# Designing a minibinder against a bacterial Rap1a immunity protein domain-containing protein

Target sequence: MKRILAAVVIIMACASNSGAEETFKTVSLSSYLESRDNGGASFELIKSFVNGVADGYSWANIDTEGTWGKQFFCPPEHLAVSRDDYLDILDEYIKRNKGWLADDTPIQPIMIKSLIDEFPCKR

Starting minibinder: MPRYLDLDDDIMVLVRPDERSDDYILTFYRKEGDILRRLGVTDADSDSLEDLRAAYREFKEENGLQ

Computed backbone of the complex, before any changes:
């Protein structure tokens, strides 16, 4: 069956074409934790997604600091942040805040909160 | 209040209170030439300099550092 071809092309070009529109779901907290527990290829994909999210936030933080003198989070100078560091930062925040995070929370707002928590700005 | 402290010539710690407990969250960094590398995080129940140094020694042992 050619549903992969139709899903790729039609979703991008004709989002209302089928009887139910499919919006792209992001990785939720529960999905992240399940994939982390299971490991394997699905977790490798989710790690890459989370790292992309964290890298995007980090570059936005640099750009706003350079352009407007404003940061969302304040890493120490010259910090070399690895892909594993971002995952550890996320995992530590989830661990410490588990009772206050809904299972269906998207991982993106959790990641920015973890970066803000890890790298507080001085007031 | 979060603060950075030097523990050794090449080791820095970020000390921040855990908002959900009476503990502190410690993040250790190593200065490696012109860059700073994150080593990891642990909990501590005291933020005195003596206890922070002890926490770093335990952290090294648990993580096979040095």
């Amino acid at each position: 069956m050619k549903r992969i071809l139709a899903a790729v092309v039609i979703i991008m070009a004709c989002a209302s074409n089928s009887g139910a529109e499919e919006t792209f779901k992001t990785v939720s907290l529960s999905s992240y934790l399940e994939s982390r527990d299971n490991g394997g290829a699905s977790f490798e994909l989710i790690k890459s997604f989370v790292n992309g999210v964290a890298d995007g936030y980090s570059w936005a933080n640099i750009d706003t600091e350079g352009t407007w003198g404003k940061q969302f989070f304040c890493p120490p100078e010259h910090l070399a942040v690895s892909r594993d560091d971002y995952l550890d930062i996320l995992d530590e925040y989830i661990k410490r805040n588990k009772g206050w995070l809904a299972d269906d929370t998207p991982i993106q707002p959790i990641m920015i909160k973890s970066l803000i928590d890890e790298f507080p700005c001085k007031r | 209040m979060p603060r950075y402290l030097d523990l050794d010539d090449d080791i820095m710690v970020l000390v921040r209170p855990d908002e959900r407990s009476d503990d502190y969250i410690l993040t250790f960094y190593r200065k490696e030439g012109d860059i700073l590398r994150r080593l990891g995080v642990t909990d501590a129940d005291s933020d005195s300099l003596e206890d922070l140094r002890a926490a770093y020694r335990e952290f090294k042992e648990e993580n096979g550092l040095q």

All structures and binding effects described here were computed, and only experiments could confirm them.

## The target's Pro76, Glu118 and Asn97

Candidate 1 combined p.Tyr4Ile and p.Thr27His. On the binder's first strand, Tyr4 had rested against the target's Pro76, while Thr27, on the third strand, only grazed the target's Glu118. Predicted affinity fell sharply from that of the starting design, which remained the running best. The model found no reliable placement for the binder. Aromatic rings pack well against proline, so losing the tyrosine may have mattered, although the bulkier histidine could also have been responsible.

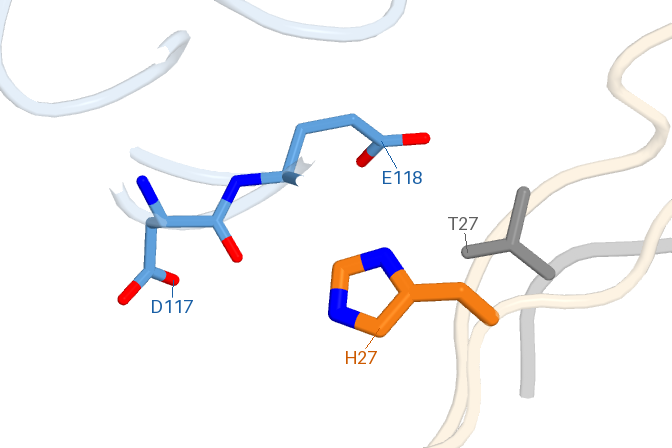
The edit p.Thr27His is shown near Asp117 and Glu118, with the old side chain in gray, the new one in orange and target residues in blue. These views use one predicted model apiece and draw its polar contacts as dashes; some don't hold up in repeat predictions, and the text doesn't count them.

Candidate 2 carried p.Arg20Tyr and p.Ile25Trp. Arg20, in a binder loop, had hydrogen-bonded to the target's Asn97 and leaned on Trp100; Ile25, on the third strand, lay against the target's Arg96. The pair was a predicted loss. Trp25 still met Arg96, but Tyr20 made no lasting contact. The binder's Asp43 lost its salt bridge to Arg96, and its Arg16 came near that same positive residue. Binder Arg38 traded contact with target Asp85 for a salt bridge to Glu92. Either large ring might have disturbed this network.

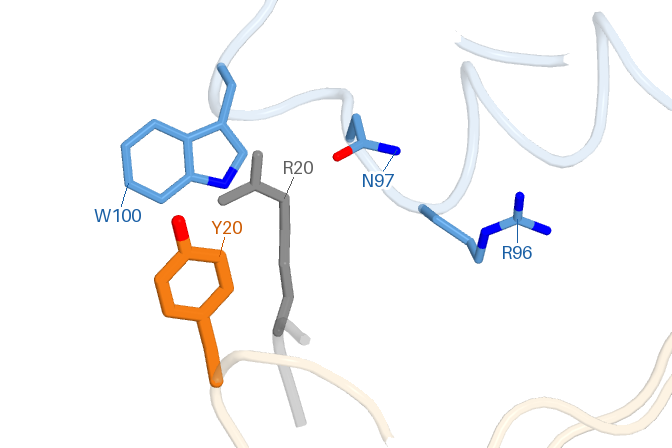
The edit p.Arg20Tyr appears with the target's Arg96, Asn97 and Trp100.

Candidate 3 changed the same loop arginine, the partner of Asn97 and Trp100, through p.Arg20His alone. This was predicted to be harmless but offered no advantage, so it was not kept. Histidine preserved the hydrogen bond to Asn97 and packed against both target residues. A flat, nitrogen-containing group able to donate a hydrogen bond seemed sufficient, even without arginine's length.

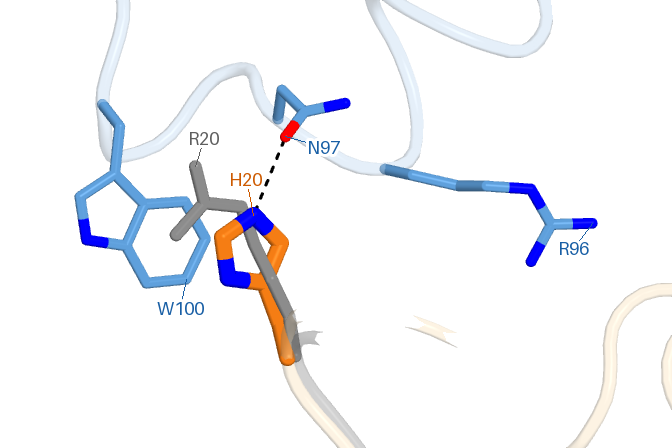
The edit p.Arg20His is drawn beside the target's Arg96, Asn97 and Trp100.

Candidate 4 reversed the charge facing Asn97 and Trp100 with p.Arg20Glu. Computed binding went down. Glu20 held on to neither residue, and binder Arg16 shifted its packing from target Asp117 to Glu118. A carboxylate normally cannot donate a hydrogen bond and is a poor partner for the face of tryptophan, which may explain why histidine could replace arginine and glutamate could not.

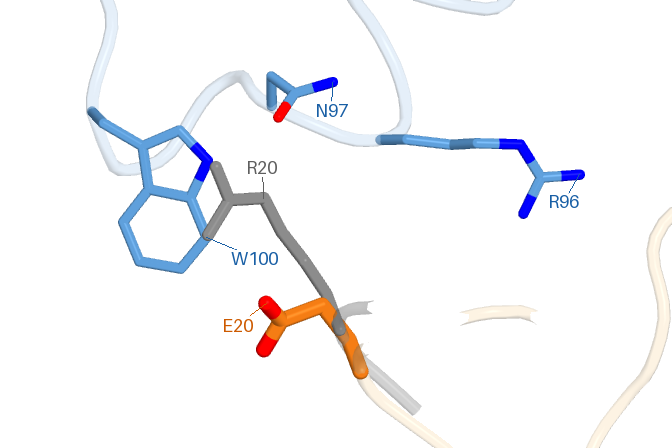
The target's Arg96, Asn97 and Trp100 are shown with p.Arg20Glu.

## The binder's strands opposite Pro120, Leu79 and Glu92

Candidate 5 joined p.Leu14Trp to p.Tyr29Gln. Leu14, on the binder's second strand, had touched the target's Pro120, and Tyr29, on the third, covered the target's Pro76 and Leu79. The candidate was far inferior by the score, and no dependable bound arrangement emerged. Tryptophan may have crowded Pro120, or glutamine may have left a nonpolar patch poorly covered; the two effects could not be separated.

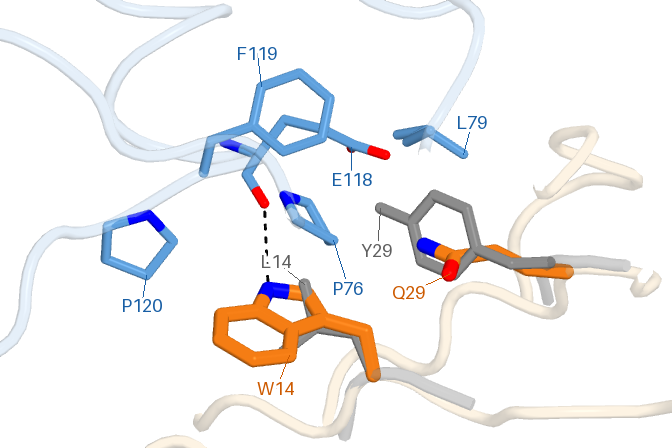
The edits p.Tyr29Gln and p.Leu14Trp appear with the target's Pro76, Leu79, Glu118, Phe119 and Pro120.

In candidate 6, p.Leu14Val shortened the side chain touching Pro120, and p.Val41Phe enlarged a fourth-strand residue that lay against the target's Glu92. Predicted affinity fell. Val14 no longer reached the target consistently, while Phe41 stayed against Glu92. Binder Arg16 picked up packing with Glu118 and Pro120, and binder Met12 with Pro76. These additions apparently did not offset the lost contact at position 14, a large nonpolar ring beside an acid, or both.

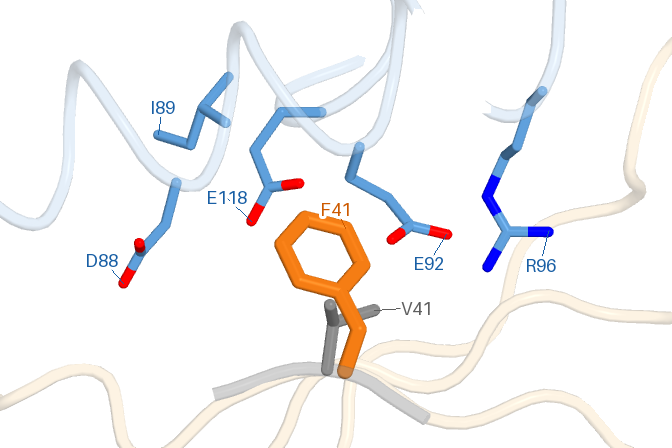
The edit p.Val41Phe is shown with the target's Asp88, Ile89, Glu92, Arg96 and Glu118.

Candidate 7 introduced two amides, p.Ile25Gln and p.Val41Asn, where branched nonpolar residues had met the target's Arg96 and Glu92, respectively. Together they were predicted to be harmful. Both contacts survived, Gln25 added a hydrogen bond to Arg96, and binder Arg16 packed against Glu118, so the contacts did not explain the decline. One possibility was that the amides gave up more in leaving water than they recovered at the interface.

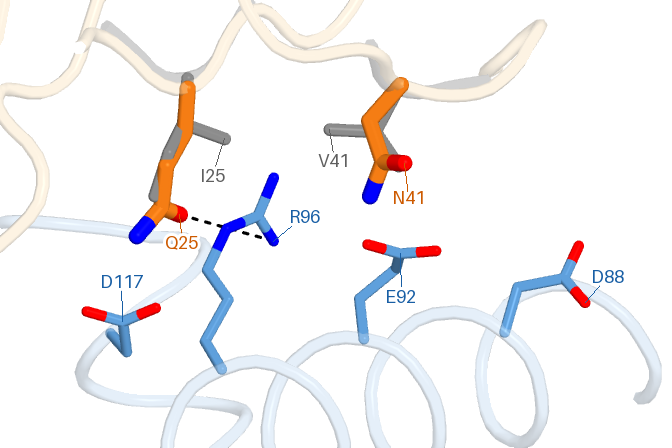
The edits p.Val41Asn and p.Ile25Gln are drawn with the target's Asp88, Glu92, Arg96 and Asp117.

Candidate 8 made two edits on the fourth strand, p.Leu36Trp and p.Val41Arg. Leu36 had nestled against the target's Pro76 and Leu79 while its backbone hydrogen-bonded to that of His78 and Ala80; Val41 had touched Glu92. The result was a large predicted loss. Trp36 retained the backbone bonds and Leu79, but Pro76 was now met by binder Met12 instead. Arg41 formed salt bridges with the target's Glu92, Asp117 and Glu118, yet also approached the positive Arg96. Repulsion or an ill-fitting tryptophan may have outweighed the new charge pairs.

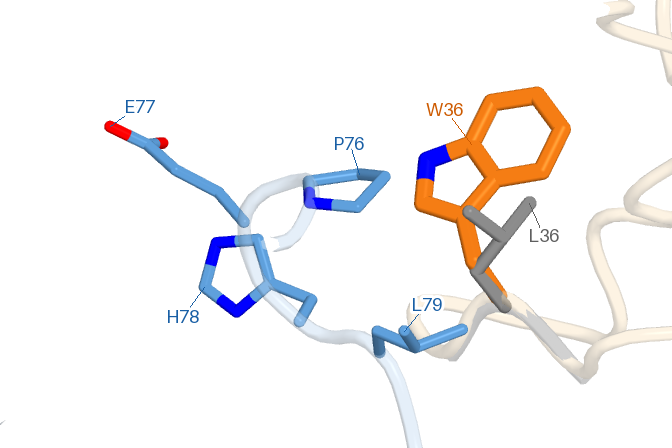
The edit p.Leu36Trp appears alongside the target's Pro76, Glu77, His78 and Leu79.

## The target's Asp117 and the binder's N-terminal end

Candidate 9 paired p.Arg16His with p.Asp43Tyr. On the binder's second strand, Arg16 had formed salt bridges with the target's Asp117 and Glu118, also packing against Asp117 and hydrogen-bonding to its backbone. Asp43, on the fourth strand, had paired with the target's Arg96. Computed binding went down steeply, and the binder's position became uncertain. Both edits removed a complementary charge, a plausible cause, and the shorter, mostly neutral histidine would be a weak substitute opposite acids.

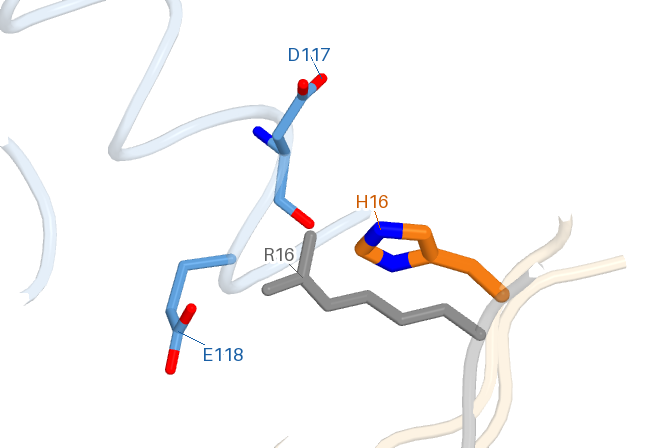
The edit p.Arg16His is shown facing the target's Asp117 and Glu118.

Candidate 10 used p.Arg16Leu and p.Leu36Ala, replacing the binder's partner for Asp117 and Glu118 and trimming its side chain against Pro76 and Leu79. This combination was predicted to be very harmful. Again, no trustworthy complex was obtained. Leucine cannot form salt bridges and alanine offers little packing surface, so two separate anchors were probably weakened, in unknown proportions.

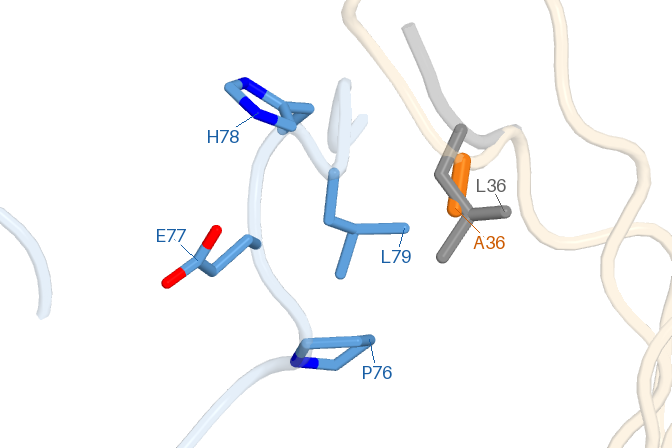
The edit p.Leu36Ala, overlaid on the earlier design's pose, is drawn with the target's Pro76, Glu77, His78 and Leu79.

Candidate 11, p.Tyr4Phe, removed only the hydroxyl from the binder ring resting on the target's Pro76. Predicted affinity fell a long way. Phe4 still packed against the proline, leaving the loss unexplained by the contacts. The result suggested that an aromatic ring alone was not enough here, although no hydrogen bond from the tyrosine to the target had been identified.

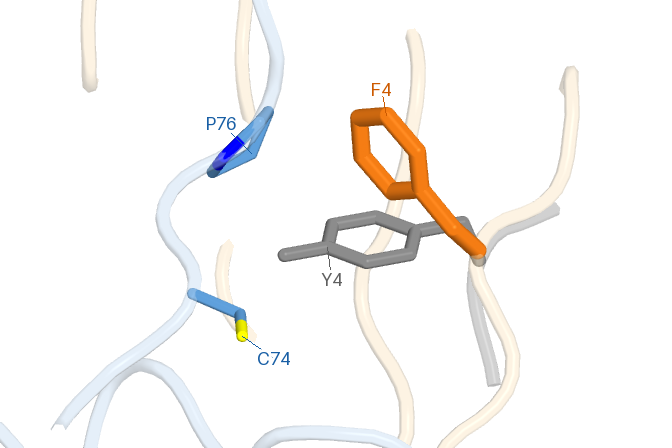
The edit p.Tyr4Phe appears next to the target's Cys74 and Pro76.

Candidate 12 introduced p.Pro2His in the binder's N-terminal loop, where proline had touched the target's Pro120. It was superior by the score and replaced the starting design as the running best. His2 kept the Pro120 contact, while binder Arg16 stopped packing against Asp117. No added contact accounted for the gain; perhaps the flat imidazole fitted Pro120 better, or removing proline freed the backbone to settle.

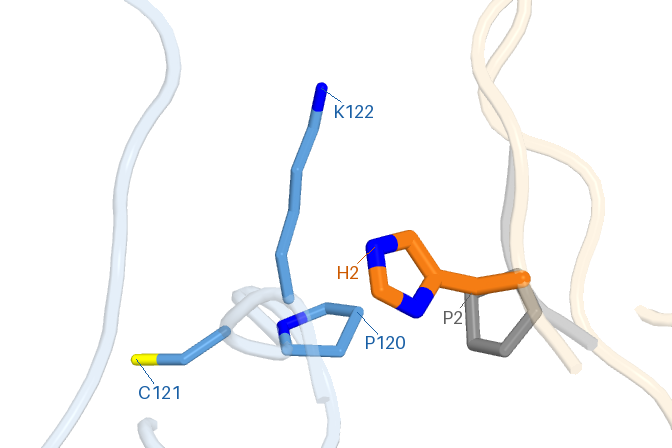
The edit p.Pro2His is shown with the target's Pro120, Cys121 and Lys122.

## Around the target's Arg96, Glu118 and Leu79

Candidate 13 added p.Asp43Glu to the His2 design, lengthening the binder acid that formed a salt bridge with the target's Arg96. Computed binding hardly moved, and aspartate was retained. Glu43 only brushed Arg96, binder Arg16 drew near that like charge, and binder Met1 reached the target's Arg123. Either this salt bridge contributed little or the other shifts compensated for it.

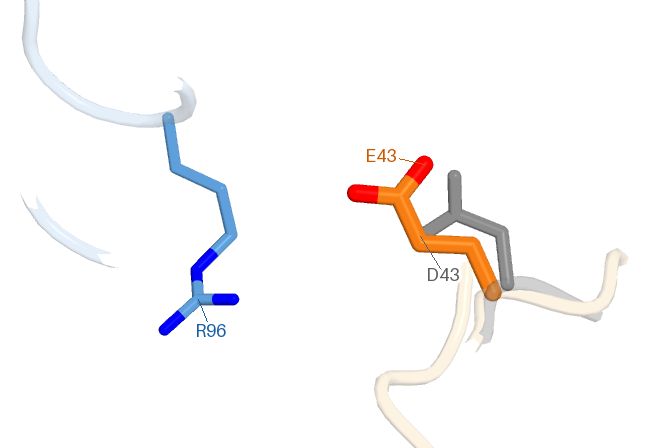
The edit p.Asp43Glu is drawn with the target's Arg96.

Candidate 14 combined p.Leu14Gln and p.Val41Ala. In the running best, Leu14 made only glancing contact with the target's Glu118 and Pro120, while Val41 lay against Glu92. Predicted affinity rose substantially, and both edits were carried forward with His2 as the new running best. Gln14 hydrogen-bonded to the backbone of Glu118, and Ala41 scarcely reached Glu92. Elsewhere on the binder, Arg38 gained a salt bridge to Glu92, Arg16 packed against Glu118, and His2 met the target's Lys122.

Glutamine may have supplied a polar bond that leucine, valine and tryptophan had not, and alanine may have left room for Arg38. That reading fitted the earlier predicted losses with larger residues at position 41, but neither edit was tested alone.

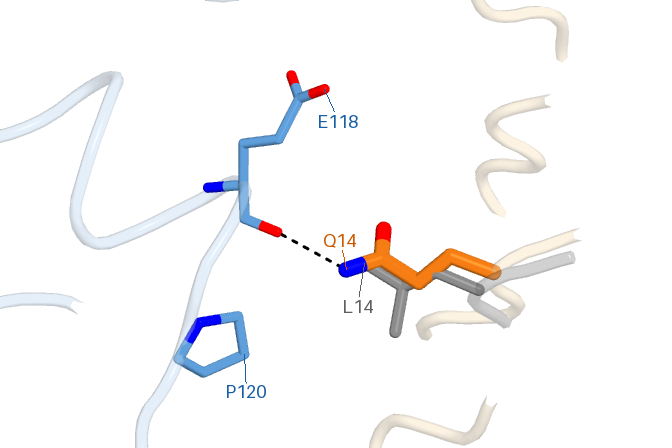
The edit p.Leu14Gln appears beside the target's Glu118 and Pro120.

Candidate 15, p.Asp34Ser, removed a charge from a binder loop residue that just skimmed the target's His78. The edit was predicted to be harmless, with no benefit, and the running best stood. Ser34 was equally marginal to the interface, suggesting that little depended on this charge.

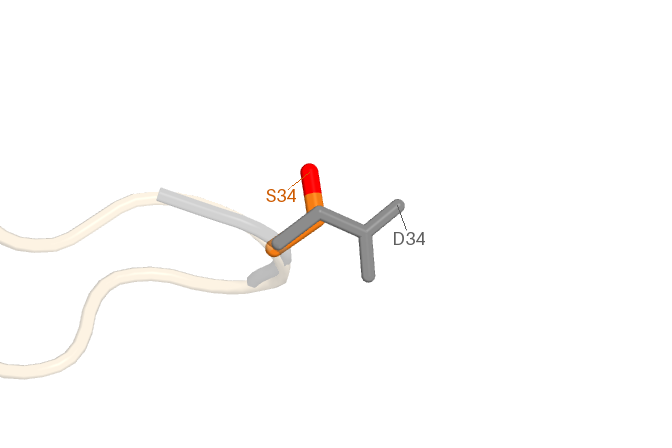
The edit p.Asp34Ser is shown with no target residue near enough to draw.

Candidate 16 applied p.Tyr29Leu to the third-strand binder residue packed against the target's Leu79. Computed binding went down markedly. Leu29 made only faint contact with Pro76 and Leu79, though binder Arg16 regained its packing on Asp117. Being nonpolar was evidently insufficient: the site probably needed the reach and breadth of tyrosine, which glutamine in candidate 5 had also lacked.

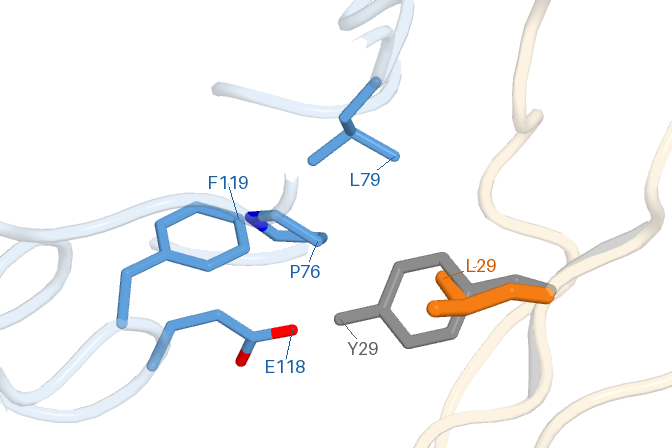
The edit p.Tyr29Leu is drawn with the target's Pro76, Leu79, Glu118 and Phe119.

## The binder's loop near Arg96 and its helix

Candidate 17 neutralized two binder acids through p.Asp8Thr and p.Asp18Asn. Asp8, on the first strand, had no persistent target contact. The loop residue Asp18 had formed a salt bridge with the target's Arg96 at the start but now merely grazed it. Predicted affinity stayed about level, and neither edit was adopted. Thr8 remained clear of the target and Asn18 still skimmed Arg96, so there was probably little interaction to lose.

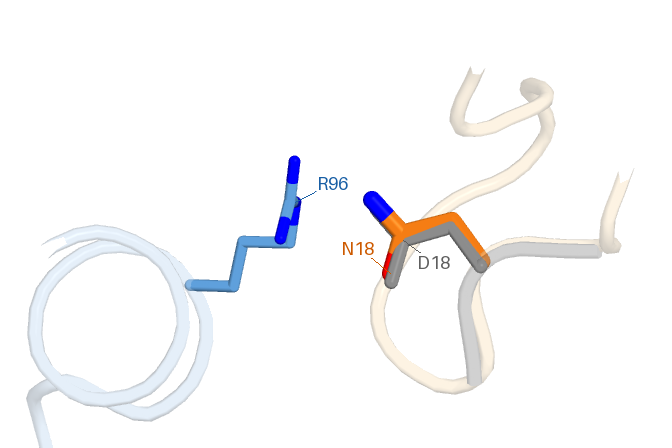
The edit p.Asp18Asn appears with the target's Arg96.

Candidate 18 placed p.Lys60Ala in the binder's helix, at a residue with no regular target partner. It was neither superior nor inferior by the score, and lysine stayed. Ala60 likewise made no contact, consistent with a helix-friendly replacement away from the interface.

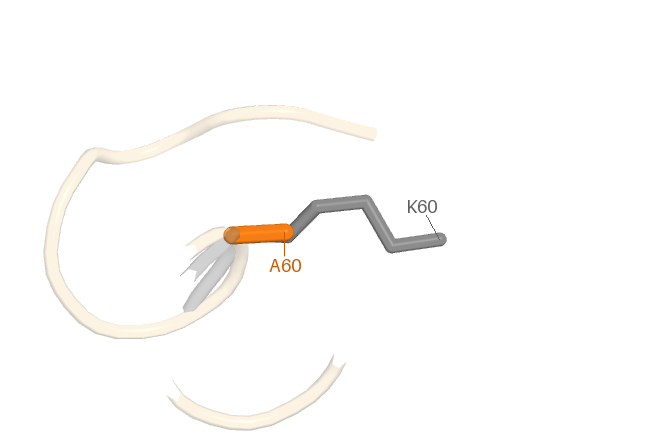
The edit p.Lys60Ala is shown with no target residue within drawing range.

Candidate 19 coupled p.Met1Gln with p.Asp18Asn. The binder's Met1 had no stable hold on the target, and Asp18 lay at the fringe of Arg96. There was no appreciable predicted gain or loss, so the running best was unchanged. Neither Gln1 nor Asn18 engaged the target consistently, again suggesting that the charge at position 18 was dispensable in this design.

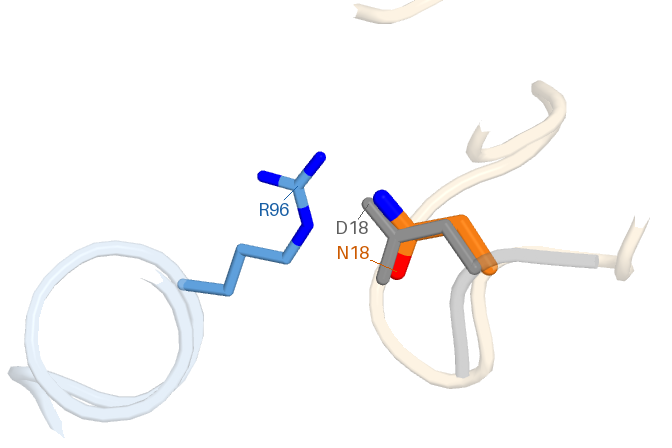
The target's Arg96 is drawn with p.Asp18Asn.

## The whole interface

The overall best was candidate 14, carrying p.Pro2His, p.Leu14Gln and p.Val41Ala. Its predicted binding was far better than that of the starting design, and its interface was modelled with confidence.

Final minibinder: MHRYLDLDDDIMVQVRPDERSDDYILTFYRKEGDILRRLGATDADSDSLEDLRAAYREFKEENGLQ

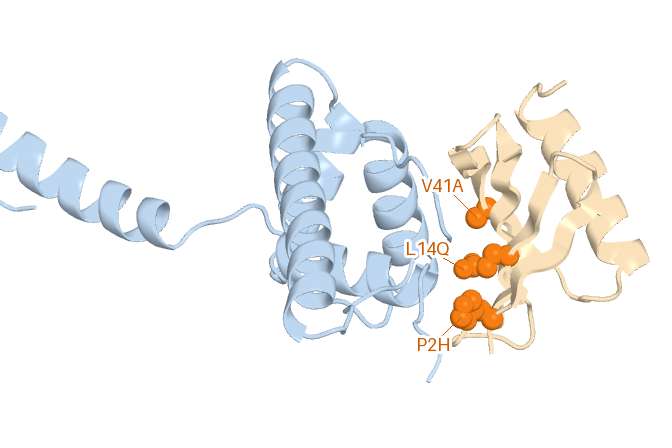
The final complex shows the target in pale blue, the binder in pale orange and the side chains that differ from the start as orange spheres.

Against the target's Pro76 and Leu79, the predictions favored binder Tyr4, Tyr29 and Leu36, with backbone hydrogen bonds from position 36 to His78 and Ala80. Even the modest swaps to Phe4 and Leu29 brought large predicted losses. The case for Leu36 was less direct, since it was only changed alongside other edits.

Opposite the target's acids, the favored arrangement had binder Arg16 paired with Asp117 and Glu118, and Arg38, which was never edited, paired with Glu92 and Glu118. Gln14, bonding to the Glu118 backbone, was favored together with a small Ala41. Histidine was preferred over proline at binder position 2, against the target's Pro120 and Lys122.

Along the target helix bearing Arg96 and Asn97, the best design kept nonpolar Ile25 and acidic Asp43, although Glu43 was tolerated. Binder position 20 accepted arginine or histidine, each able to hydrogen-bond to Asn97 and lie against the target's Trp100.

The predictions argued against replacing either of the two tyrosines or placing an acid at position 20 and, on evidence from paired edits only, against removing Arg16 or enlarging position 41. Above all, they favored preserving the fit over Pro76 and Leu79 while matching the target's acidic patch with well-placed arginines and a hydrogen-bond donor.